# Reading a nanobody interface, edit by edit

A phenylalanine offers its flat, oily ring from a strand near the end of the target, a DUF3828 domain-containing protein from Hymenobacter. The site around it also takes in loops and a stretch of helix.

Target sequence: MLVSCACTHSASEETTASGAERPVPAHTTTDTAATPVAVVQQFLRWYAPQADELNQLPLVPAAYSEDSTDIYAVDLEAVDSYLTTLRSSGYVSAAYAAARRAEYQQWADTLRLHPQYDGPPAGFDYDPIIFSQDAEELTELLRATPHLQHHTTDSAQVVLPQPSHAQMPRTGLAFGLSRHTGHWQIDKIWPVFTD

Starting nanobody: EVQLVESGGGLVEAGGSLRLSCVASGLTYIPYSMAWFRQVPGQEREFVSHISSDGDDTYYADSVKGRFTISRDNAKNAMYLQMNELKPDDTAVYYCAAIRTFPFASTPRIIPDFWGQGTQVTVSS

Predicted starting complex, target first:
């Protein structure tokens, strides 16, 4: 907006032009935006302490039926609250949230047409951020060496290798990012083969 | 219930070619990616190749890359493995596997949900 060009965002003392004194941060202020790799790592560090609470949100709860058979259905209000929380981190884009919302809507429709009765529905018994049933994998992802690829001025992909097993293909967790107004945000998270 | 039936195995001389087929029945509204594994007696099953549910993304183990081609025909509920430049080391029982895709993900979980009975491939020197 036109309001002020001297806003501060990182911990820093004071300012820049058109504002007051410059206090300016002691430091080169030429690059205050996080890199694509840094955004991914900061997002996972933001996510880690609240992952258990977020994964306990009943996005696909059992809906009690009259014949005492549980029927699983997507709770789209819970999905919206979940996506709002992820967006509040500042690291994931509106595009990420919109794509995920559309995917949950598609599964809501699928489960209405093809009800599932036994336990959590297949495909919803995992952490939907890291695509893993092993909660400790998040610790390993935070330690992983990131691989930056497909990096342009406004687009990037970051891959974090996942733990491997000798008989199985090696995989990683990919993050697709785009740059808007000088800031990188995550648009998509998906598993990939890394060999 | 999902059933997977492999065919097309047999005996072939080194340098030869074979085409394996896997026909699935009982597939549901849930998409499946599919894969080939192989096993030599006394060894663990070894990953060979994977294809996404829509057929657009393929992946190969290093030992077969450039020689094997995976494809699928969803109208026929079939998956294929074209095996060229066969080596004696390719001798194994080849298994078709189906993997339920996670919502929003094309890469398989590491544990297939369904297996076929296998078809023998023997490459003579």
């Amino acid at each position: 907006m036109l309001v002020s060009c001297a806003c501060t965002h990182s911990a820093s003392e004071e300012t820049t032009a058109s504002g007051a004194e410059r206090p300016v941060p002691a430091h080169t202020t030429t690059d205050t935006a996080a890199t694509p790799v840094a955004v991914v790592q900061q997002f996972l560090r933001w996510y880690a302490p609240q992952a258990d609470e977020l994964n306990q949100l009943p996005l696909v709860p059992a809906a009690y039926s009259e014949d005492s058979t549980d029927i699983y259905a997507v709770d789209l209000e819970a999905v919206d609250s979940y996506l709002t929380t992820l967006r509040s981190s500042g690291y994931v884009s509106a595009a990420y949230a919109a794509a995920r919302r559309a995917e949950y809507q598609q599964w809501a429709d699928t489960l209405r047409l093809h009800p599932q009765y036994d336990g959590p529905p297949a495909g919803f018994d995992y952490d939907p951020i890291i695509f893993s049933q092993d909660a400790e994998e998040l610790t390993e992802l935070l330690r992983a060496t990131p691989h930056l690829q497909h990096h342009t001025t406004d687009s990037a992909q970051v891959v974090l290798p996942q733990p491997s097993h000798a008989q199985m293909p090696r995989t990683g967790l990919a993050f697709g990012l785009s740059r808007h107004t000088g800031h990188w945000q995550i648009d998509k998270i998906w598993p990939v083969f890394t060999d | 219930e999902v059933q997977l039936v492999e065919s097309g195995g047999g005996l072939v001389e080194a340098g030869g070619s074979l085409r394996l087929s896997c026909v699935a029945s009982g597939l549901t509204y849930i998409p499946y990616s599919m894969a080939w594994f192989r096993q030599v007696p006394g060894q663990e099953r070894e990953f060979v190749s994977h294809i996404s549910s829509d057929g657009d993304d393929t992946y190969y183990a290093d030992s077969v890359k450039g020689r094997f081609t995976i494809s699928r025909d969803n109208a026929k509920n079939a998956m294929y493995l074209q095996m060229n430049e066969l080596k004696p080391d390719d001798t194994a029982v080849y298994y078709c596997a189906a993997i339920r895709t996670f919502p929003f993900a094309s890469t398989p979980r590491i544990i297939p949900d369904f297996w076929g009975q296998g078809t023998q491939v023997t490459v003579s020197s």

All structures and binding effects here are model predictions, and experiments might show otherwise. Numbering is sequential along each chain, not by an antibody scheme.

At the start, the binder's CDR2 residues His50 and Tyr59 and its CDR3 residue Pro108 rest against that ring, target Phe193. Each mutant is made from, and compared with, the best design so far, called the template.

## Mutant 1

What happens with leucine in place of Phe104 and histidine in place of Arg109, both in CDR3?

Result: Predicted binding is about the same, and the template stays. Leucine gives up the ring's packing against target Arg100, Glu103 and Tyr104. Histidine hydrogen-bonds to target Glu137, whereas arginine has no lasting partner. Loss and gain may cancel.

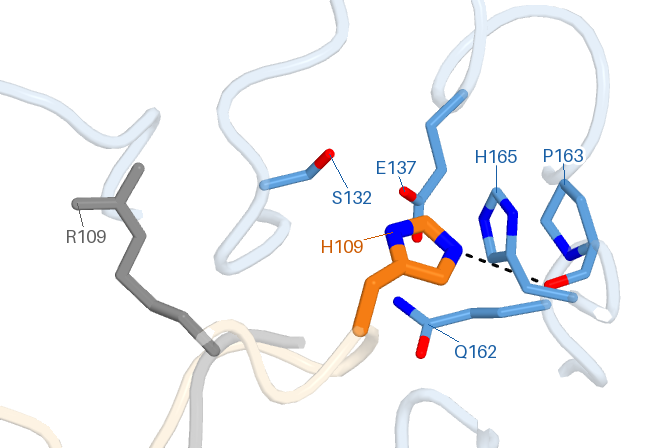
Histidine (orange) in place of Arg109 (gray, old binder overlaid on the new pose), near target Glu137 and His165 (blue). Dashes in these pictures mark polar contacts in a single prediction; the text follows the consensus of the predictions, so the two can differ.

## Mutant 2

How does aspartate in place of Ile111, in CDR3, fare?

Result: The edit is predicted to strengthen binding and enters the template. Neither side chain keeps hold of the target, so the contacts do not explain the gain.

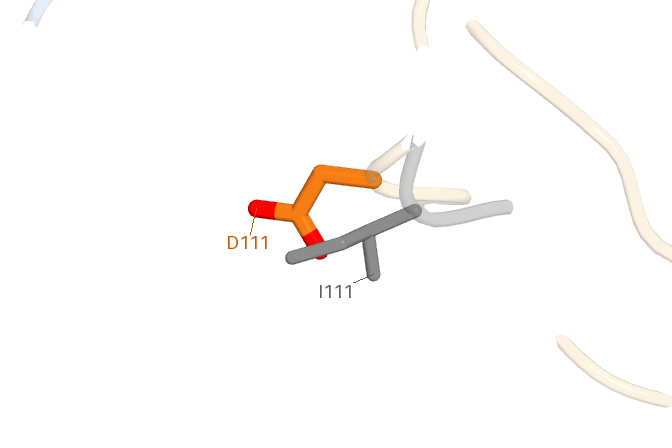
Aspartate in place of Ile111, with no target residue near enough to draw.

## Mutant 3

What follows from lysine in place of Tyr29 in CDR1, with tyrosine in place of His50 and aspartate in place of Tyr59 in CDR2?

Result: Together they are predicted to weaken binding greatly, and are dropped. In the template, Tyr29 meets target Thr110, His114 and Gln116, while His50 and Tyr59 lie against target Phe193. The mutant cannot be placed reliably. Charged groups may suit these packing positions poorly, but no single edit can be blamed.

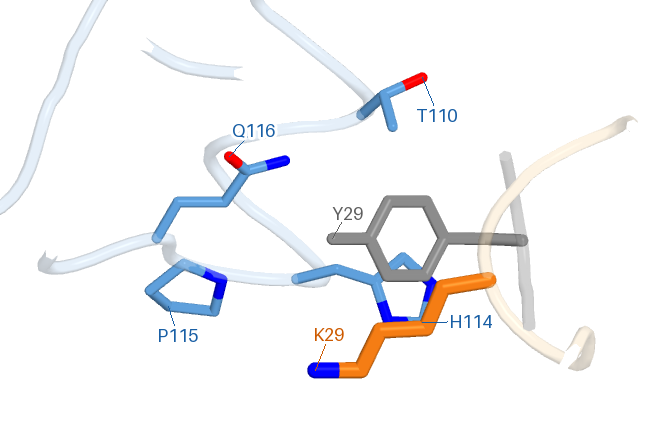
Lysine in place of Tyr29, overlaid on the earlier pose near target Thr110, His114 and Gln116.

## Mutant 4

What does tyrosine in place of Phe102, in CDR3, do?

Result: It leaves predicted binding essentially unchanged and is not kept. The ring still lies against target Phe131, though no longer against Gly123, and the added hydroxyl seems to contribute little.

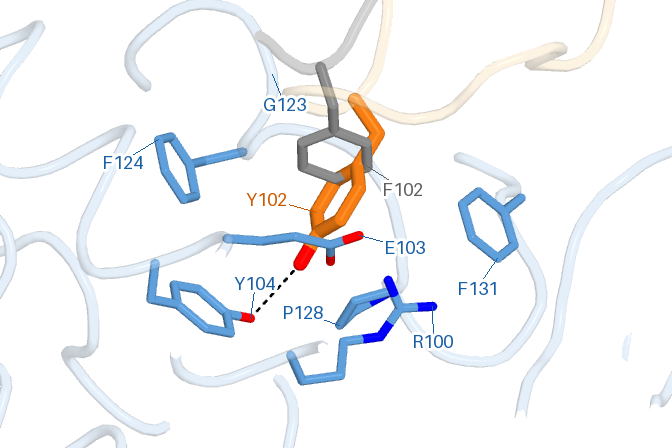
Tyrosine in place of Phe102, near target Gly123 and Phe131.

## Mutant 5

What about tryptophan in place of the same Phe102?

Result: Predicted binding hardly moves, so the template stands. The larger ring trades packing on target Gly123 and Phe131 for a graze of Tyr126, and binder Tyr29 leaves target Thr110. The contacts do not explain why these losses cost so little.

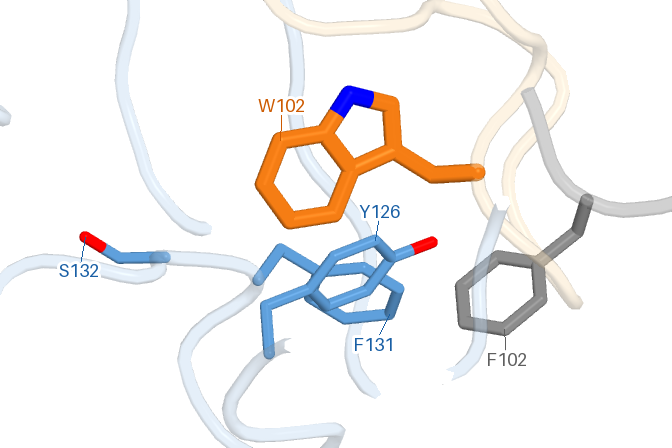
Tryptophan in place of Phe102, old binder overlaid on the new pose, near target Tyr126 and Phe131.

## Mutant 6

How does CDR3 respond to asparagine in place of Pro103 and glycine in place of Ile110?

Result: The pair is predicted to strengthen binding greatly, and both are carried forward. Proline's packing on target Gln106 and Trp107 gives way to a hydrogen bond from asparagine to target Glu103. Isoleucine rests on target Met168 and Pro169, whereas glycine only brushes His165 and Met168.

The binder resettles, bringing its Pro31, Phe37 and Ile99 against target Trp107, Gln167 and Met168, respectively, while losing other contacts, including a backbone hydrogen bond between its Phe47 and target Gln167. A more flexible loop may allow the new fit, though neither edit is tested alone.

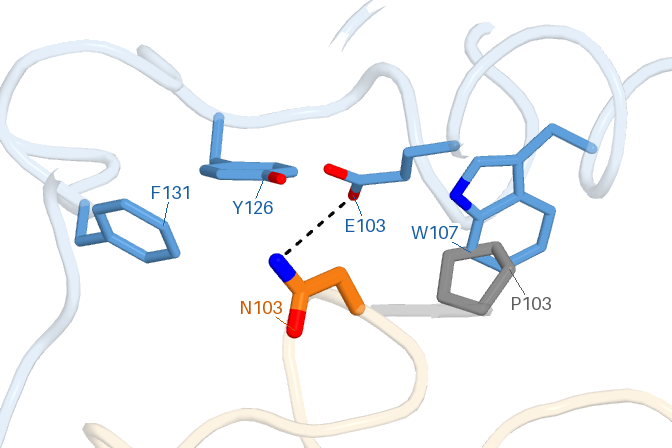
Asparagine in place of Pro103, old binder overlaid on the new pose, near target Glu103 and Trp107.

## Mutant 7

What is the effect of valine in place of Pro108, in CDR3?

Result: This edit is predicted to weaken binding sharply, so proline stays. Proline sits against target Phe193, while valine merely skims target Pro191. Neighbouring binder Thr107 also loses its packing and hydrogen bond there, and binder Phe102 leaves target Ser132. Proline's rigid ring probably both covers the aromatic surface and positions the loop.

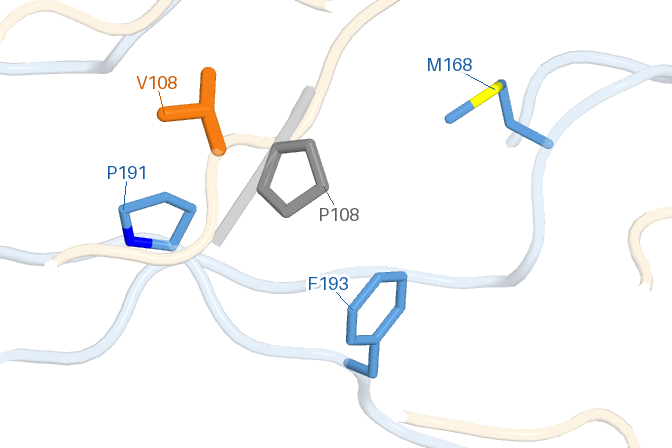
Valine in place of Pro108, near target Met168, Pro191 and Phe193.

## Mutant 8

What comes of aspartate in place of Phe102, tryptophan in place of Phe104 and tyrosine in place of Gly110, all in CDR3?

Result: Binding is predicted to weaken greatly, and the template is retained. Phe102 nestles among target Tyr126, Phe131, Ser132 and Gln133, but aspartate scarcely reaches Phe131 and Pro191. As the pose changes, binder position 104 moves from target Gln106 and Trp107 to the region around Val192, and the new tyrosine meets target Met168, Pro169 and Phe193. Binder Asn103 loses its hydrogen bond. The fresh packing apparently cannot repay the losses.

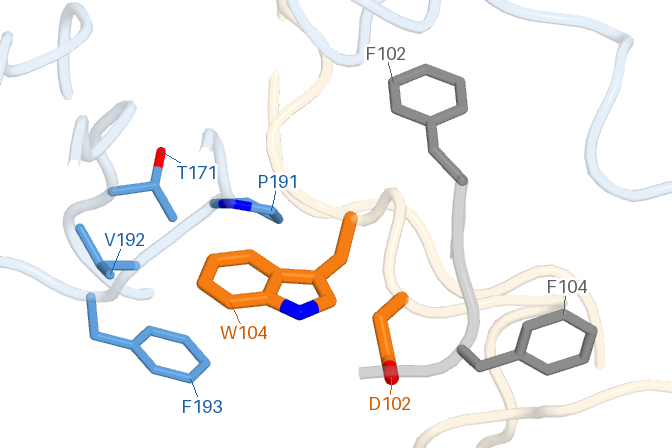
Aspartate in place of Phe102 and tryptophan in place of Phe104, old binder overlaid on the new pose, near target Pro191 and Phe193.

## Mutant 9

How do serine in place of Thr107, serine in place of Arg109 and glycine in place of Asp111 fare in CDR3?

Result: They are predicted to weaken binding severely and are discarded. In this template, all the old residues hydrogen-bond to target backbone: Thr107 at Pro191, Arg109 at Phe131, and Asp111 at Gln167 and Met168. The arginine also forms a salt bridge with target Glu137. Their smaller replacements make faint contact or none, and the binder shifts, plausibly for want of these polar anchors.

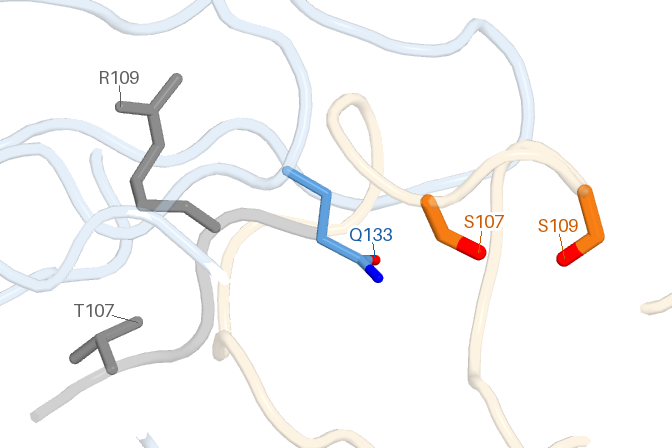
Serines in place of Thr107 and Arg109, old binder overlaid on the new pose, near target Gln133.

## Mutant 10

What happens with asparagine in place of Tyr59 in CDR2, plus isoleucine in place of Phe102 and lysine in place of Asn103 in CDR3?

Result: The set is predicted to weaken binding greatly and is not adopted. It removes the rings resting on target Phe193 and Phe131, along with the amide bonded to target Glu103. Lysine could in principle pair with that glutamate, but no dependable pose emerges, leaving the new contacts unknown.

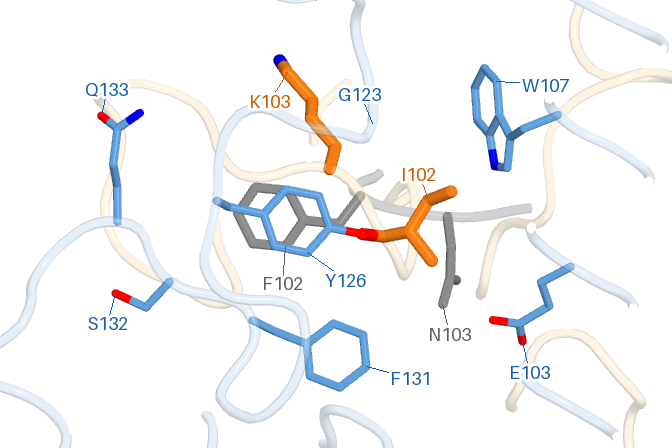
Isoleucine in place of Phe102 and lysine in place of Asn103, near target Glu103, Tyr126 and Phe131.

## Mutant 11

What do leucine in place of Arg109 and leucine in place of Asp111 do in CDR3?

Result: Predicted binding weakens sharply, so the charged residues remain. The leucines touch target Pro191 and Met168, respectively, but their side chains cannot supply the former hydrogen bonds or salt bridge. The pose moves, and binder Phe102 leaves target Ser132 and Gln133. Oily contact seems a poor substitute for polar bonding here.

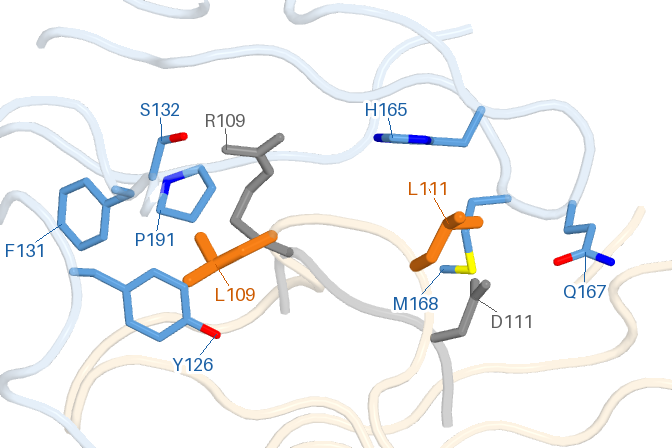
Leucines in place of Arg109 and Asp111, near target Gln167, Met168 and Pro191.

## Mutant 12

What follows from tryptophan in place of Tyr29 and valine in place of Ile30 in CDR1, with tyrosine in place of Phe102 in CDR3?

Result: These edits are predicted to strengthen binding, and all join the template. Tyr29 reaches target Thr110 and His114, while tryptophan also covers Trp107, Leu111, Gln116 and Ala122. Valine preserves contact with target Ala122, and Tyr102 keeps its predecessor's partners except target Gln133. Tryptophan's broad face is a plausible source of the gain, although its share is not isolated.

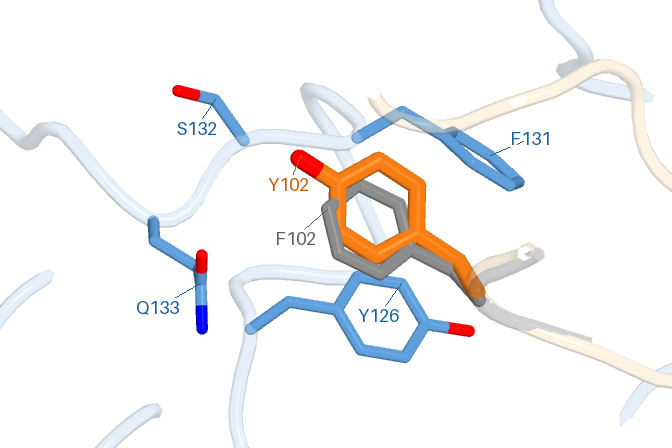
Tyrosine in place of Phe102, near target Tyr126, Phe131, Ser132 and Gln133.

## Mutant 13

How does CDR3 take to phenylalanine in place of Arg100 and threonine in place of Asp111?

Result: The pair is predicted to weaken binding greatly and is set aside. The arginine only grazes target Ala122 and Asp125, and phenylalanine finds no stable partner. Aspartate hydrogen-bonds to the backbone of target Ala166, Gln167 and Met168, a loop that threonine hardly touches. A carboxylate suits backbone NH groups, so its removal is the likelier cause.

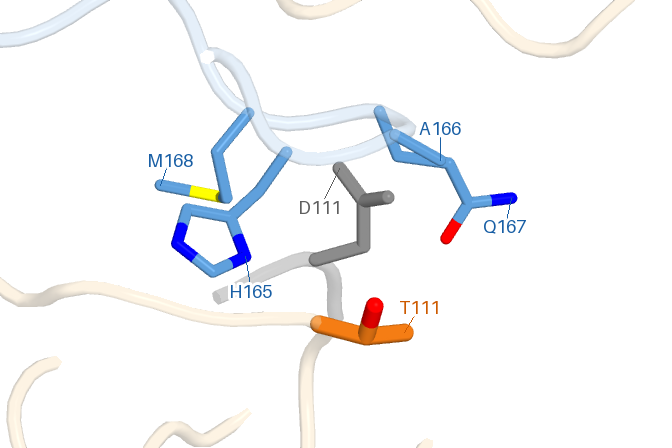
Threonine in place of Asp111, near target Ala166, Gln167 and Met168.

## Mutant 14

What comes of threonine in place of Val30 in CDR1, with lysine in place of Phe104 and tyrosine in place of Arg109 in CDR3?

Result: A large weakening of binding is predicted, and the template holds. Threonine keeps valine's contact with target Ala122, but lysine abandons target Gln106 and Trp107. Tyrosine leans on target Phe131, sacrificing arginine's salt bridge, which in this template is with target Asp125. Binder Asn103 also loses its hydrogen bond, so several losses may add up.

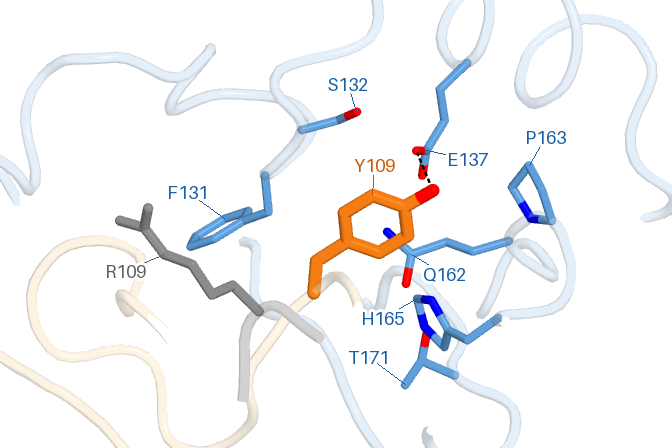
Tyrosine in place of Arg109, near target Phe131, Glu137 and His165.

## Mutant 15

What is the effect of tyrosine in place of Trp29 (CDR1), threonine in place of Asp57 (CDR2) and valine in place of Thr107 (CDR3)?

Result: The combination is predicted to weaken binding and is not kept. Of tryptophan's target partners, tyrosine retains only Gln116. Binder position 57 has no lasting contact either way. Valine still lies along the target strand but lacks threonine's hydrogen bond to the Pro191 backbone. The smaller ring, the missing hydroxyl or both could be responsible.

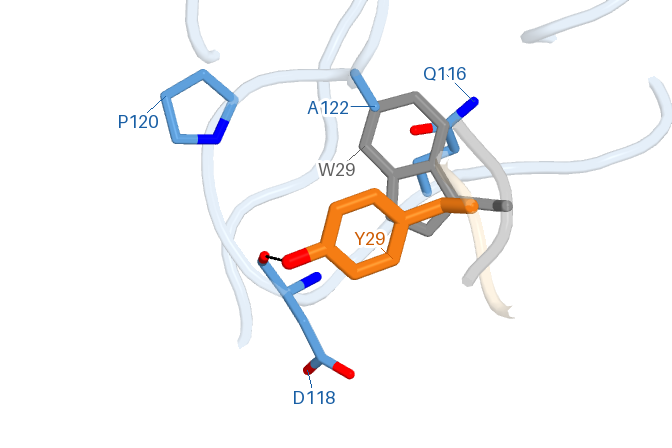
Tyrosine in place of Trp29, old binder overlaid on the new pose, near target Gln116 and Ala122.

## What the target wants

Mutant 12 is the best design overall and is predicted to bind far more strongly than the start. It carries Trp29, Val30, Tyr102, Asn103, Gly110 and Asp111.

Final sequence: EVQLVESGGGLVEAGGSLRLSCVASGLTWVPYSMAWFRQVPGQEREFVSHISSDGDDTYYADSVKGRFTISRDNAKNAMYLQMNELKPDDTAVYYCAAIRTYNFASTPRGDPDFWGQGTQVTVSS

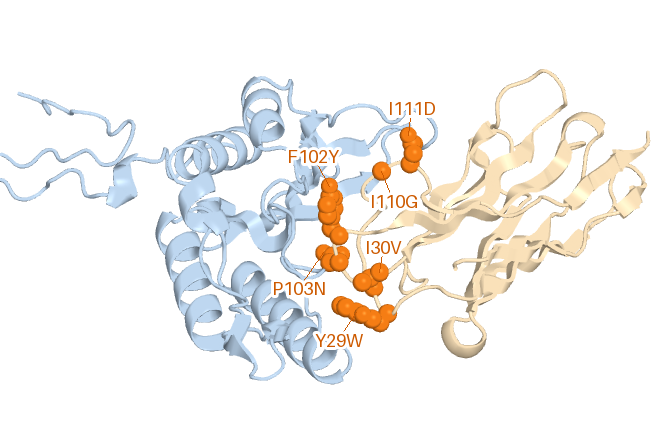
The final complex, with the target pale blue, the binder pale orange and side chains that differ from the start as orange spheres.

The predictions favor rings spread across the site: binder Trp29 against the helix bearing target Trp107, binder Phe104 on the same helix, and phenylalanine or tyrosine at binder position 102 against target Phe131. Binder His50, Tyr59 and a rigid Pro108 cover target Phe193.

They also favor specific polar partners: binder Asn103 for target Glu103, binder Thr107 for the backbone of target Pro191, binder Asp111 for the backbone around target Gln167, and binder Arg109 within reach of a target carboxylate. Glycine at binder position 110 is favored alongside Asn103.

In this pose, the predictions argue against replacing Pro108 with valine, exchanging interface rings for charged side chains, or making the polar anchors small or oily. The latter two cautions rest on combined edits, so they are less certain for any single position.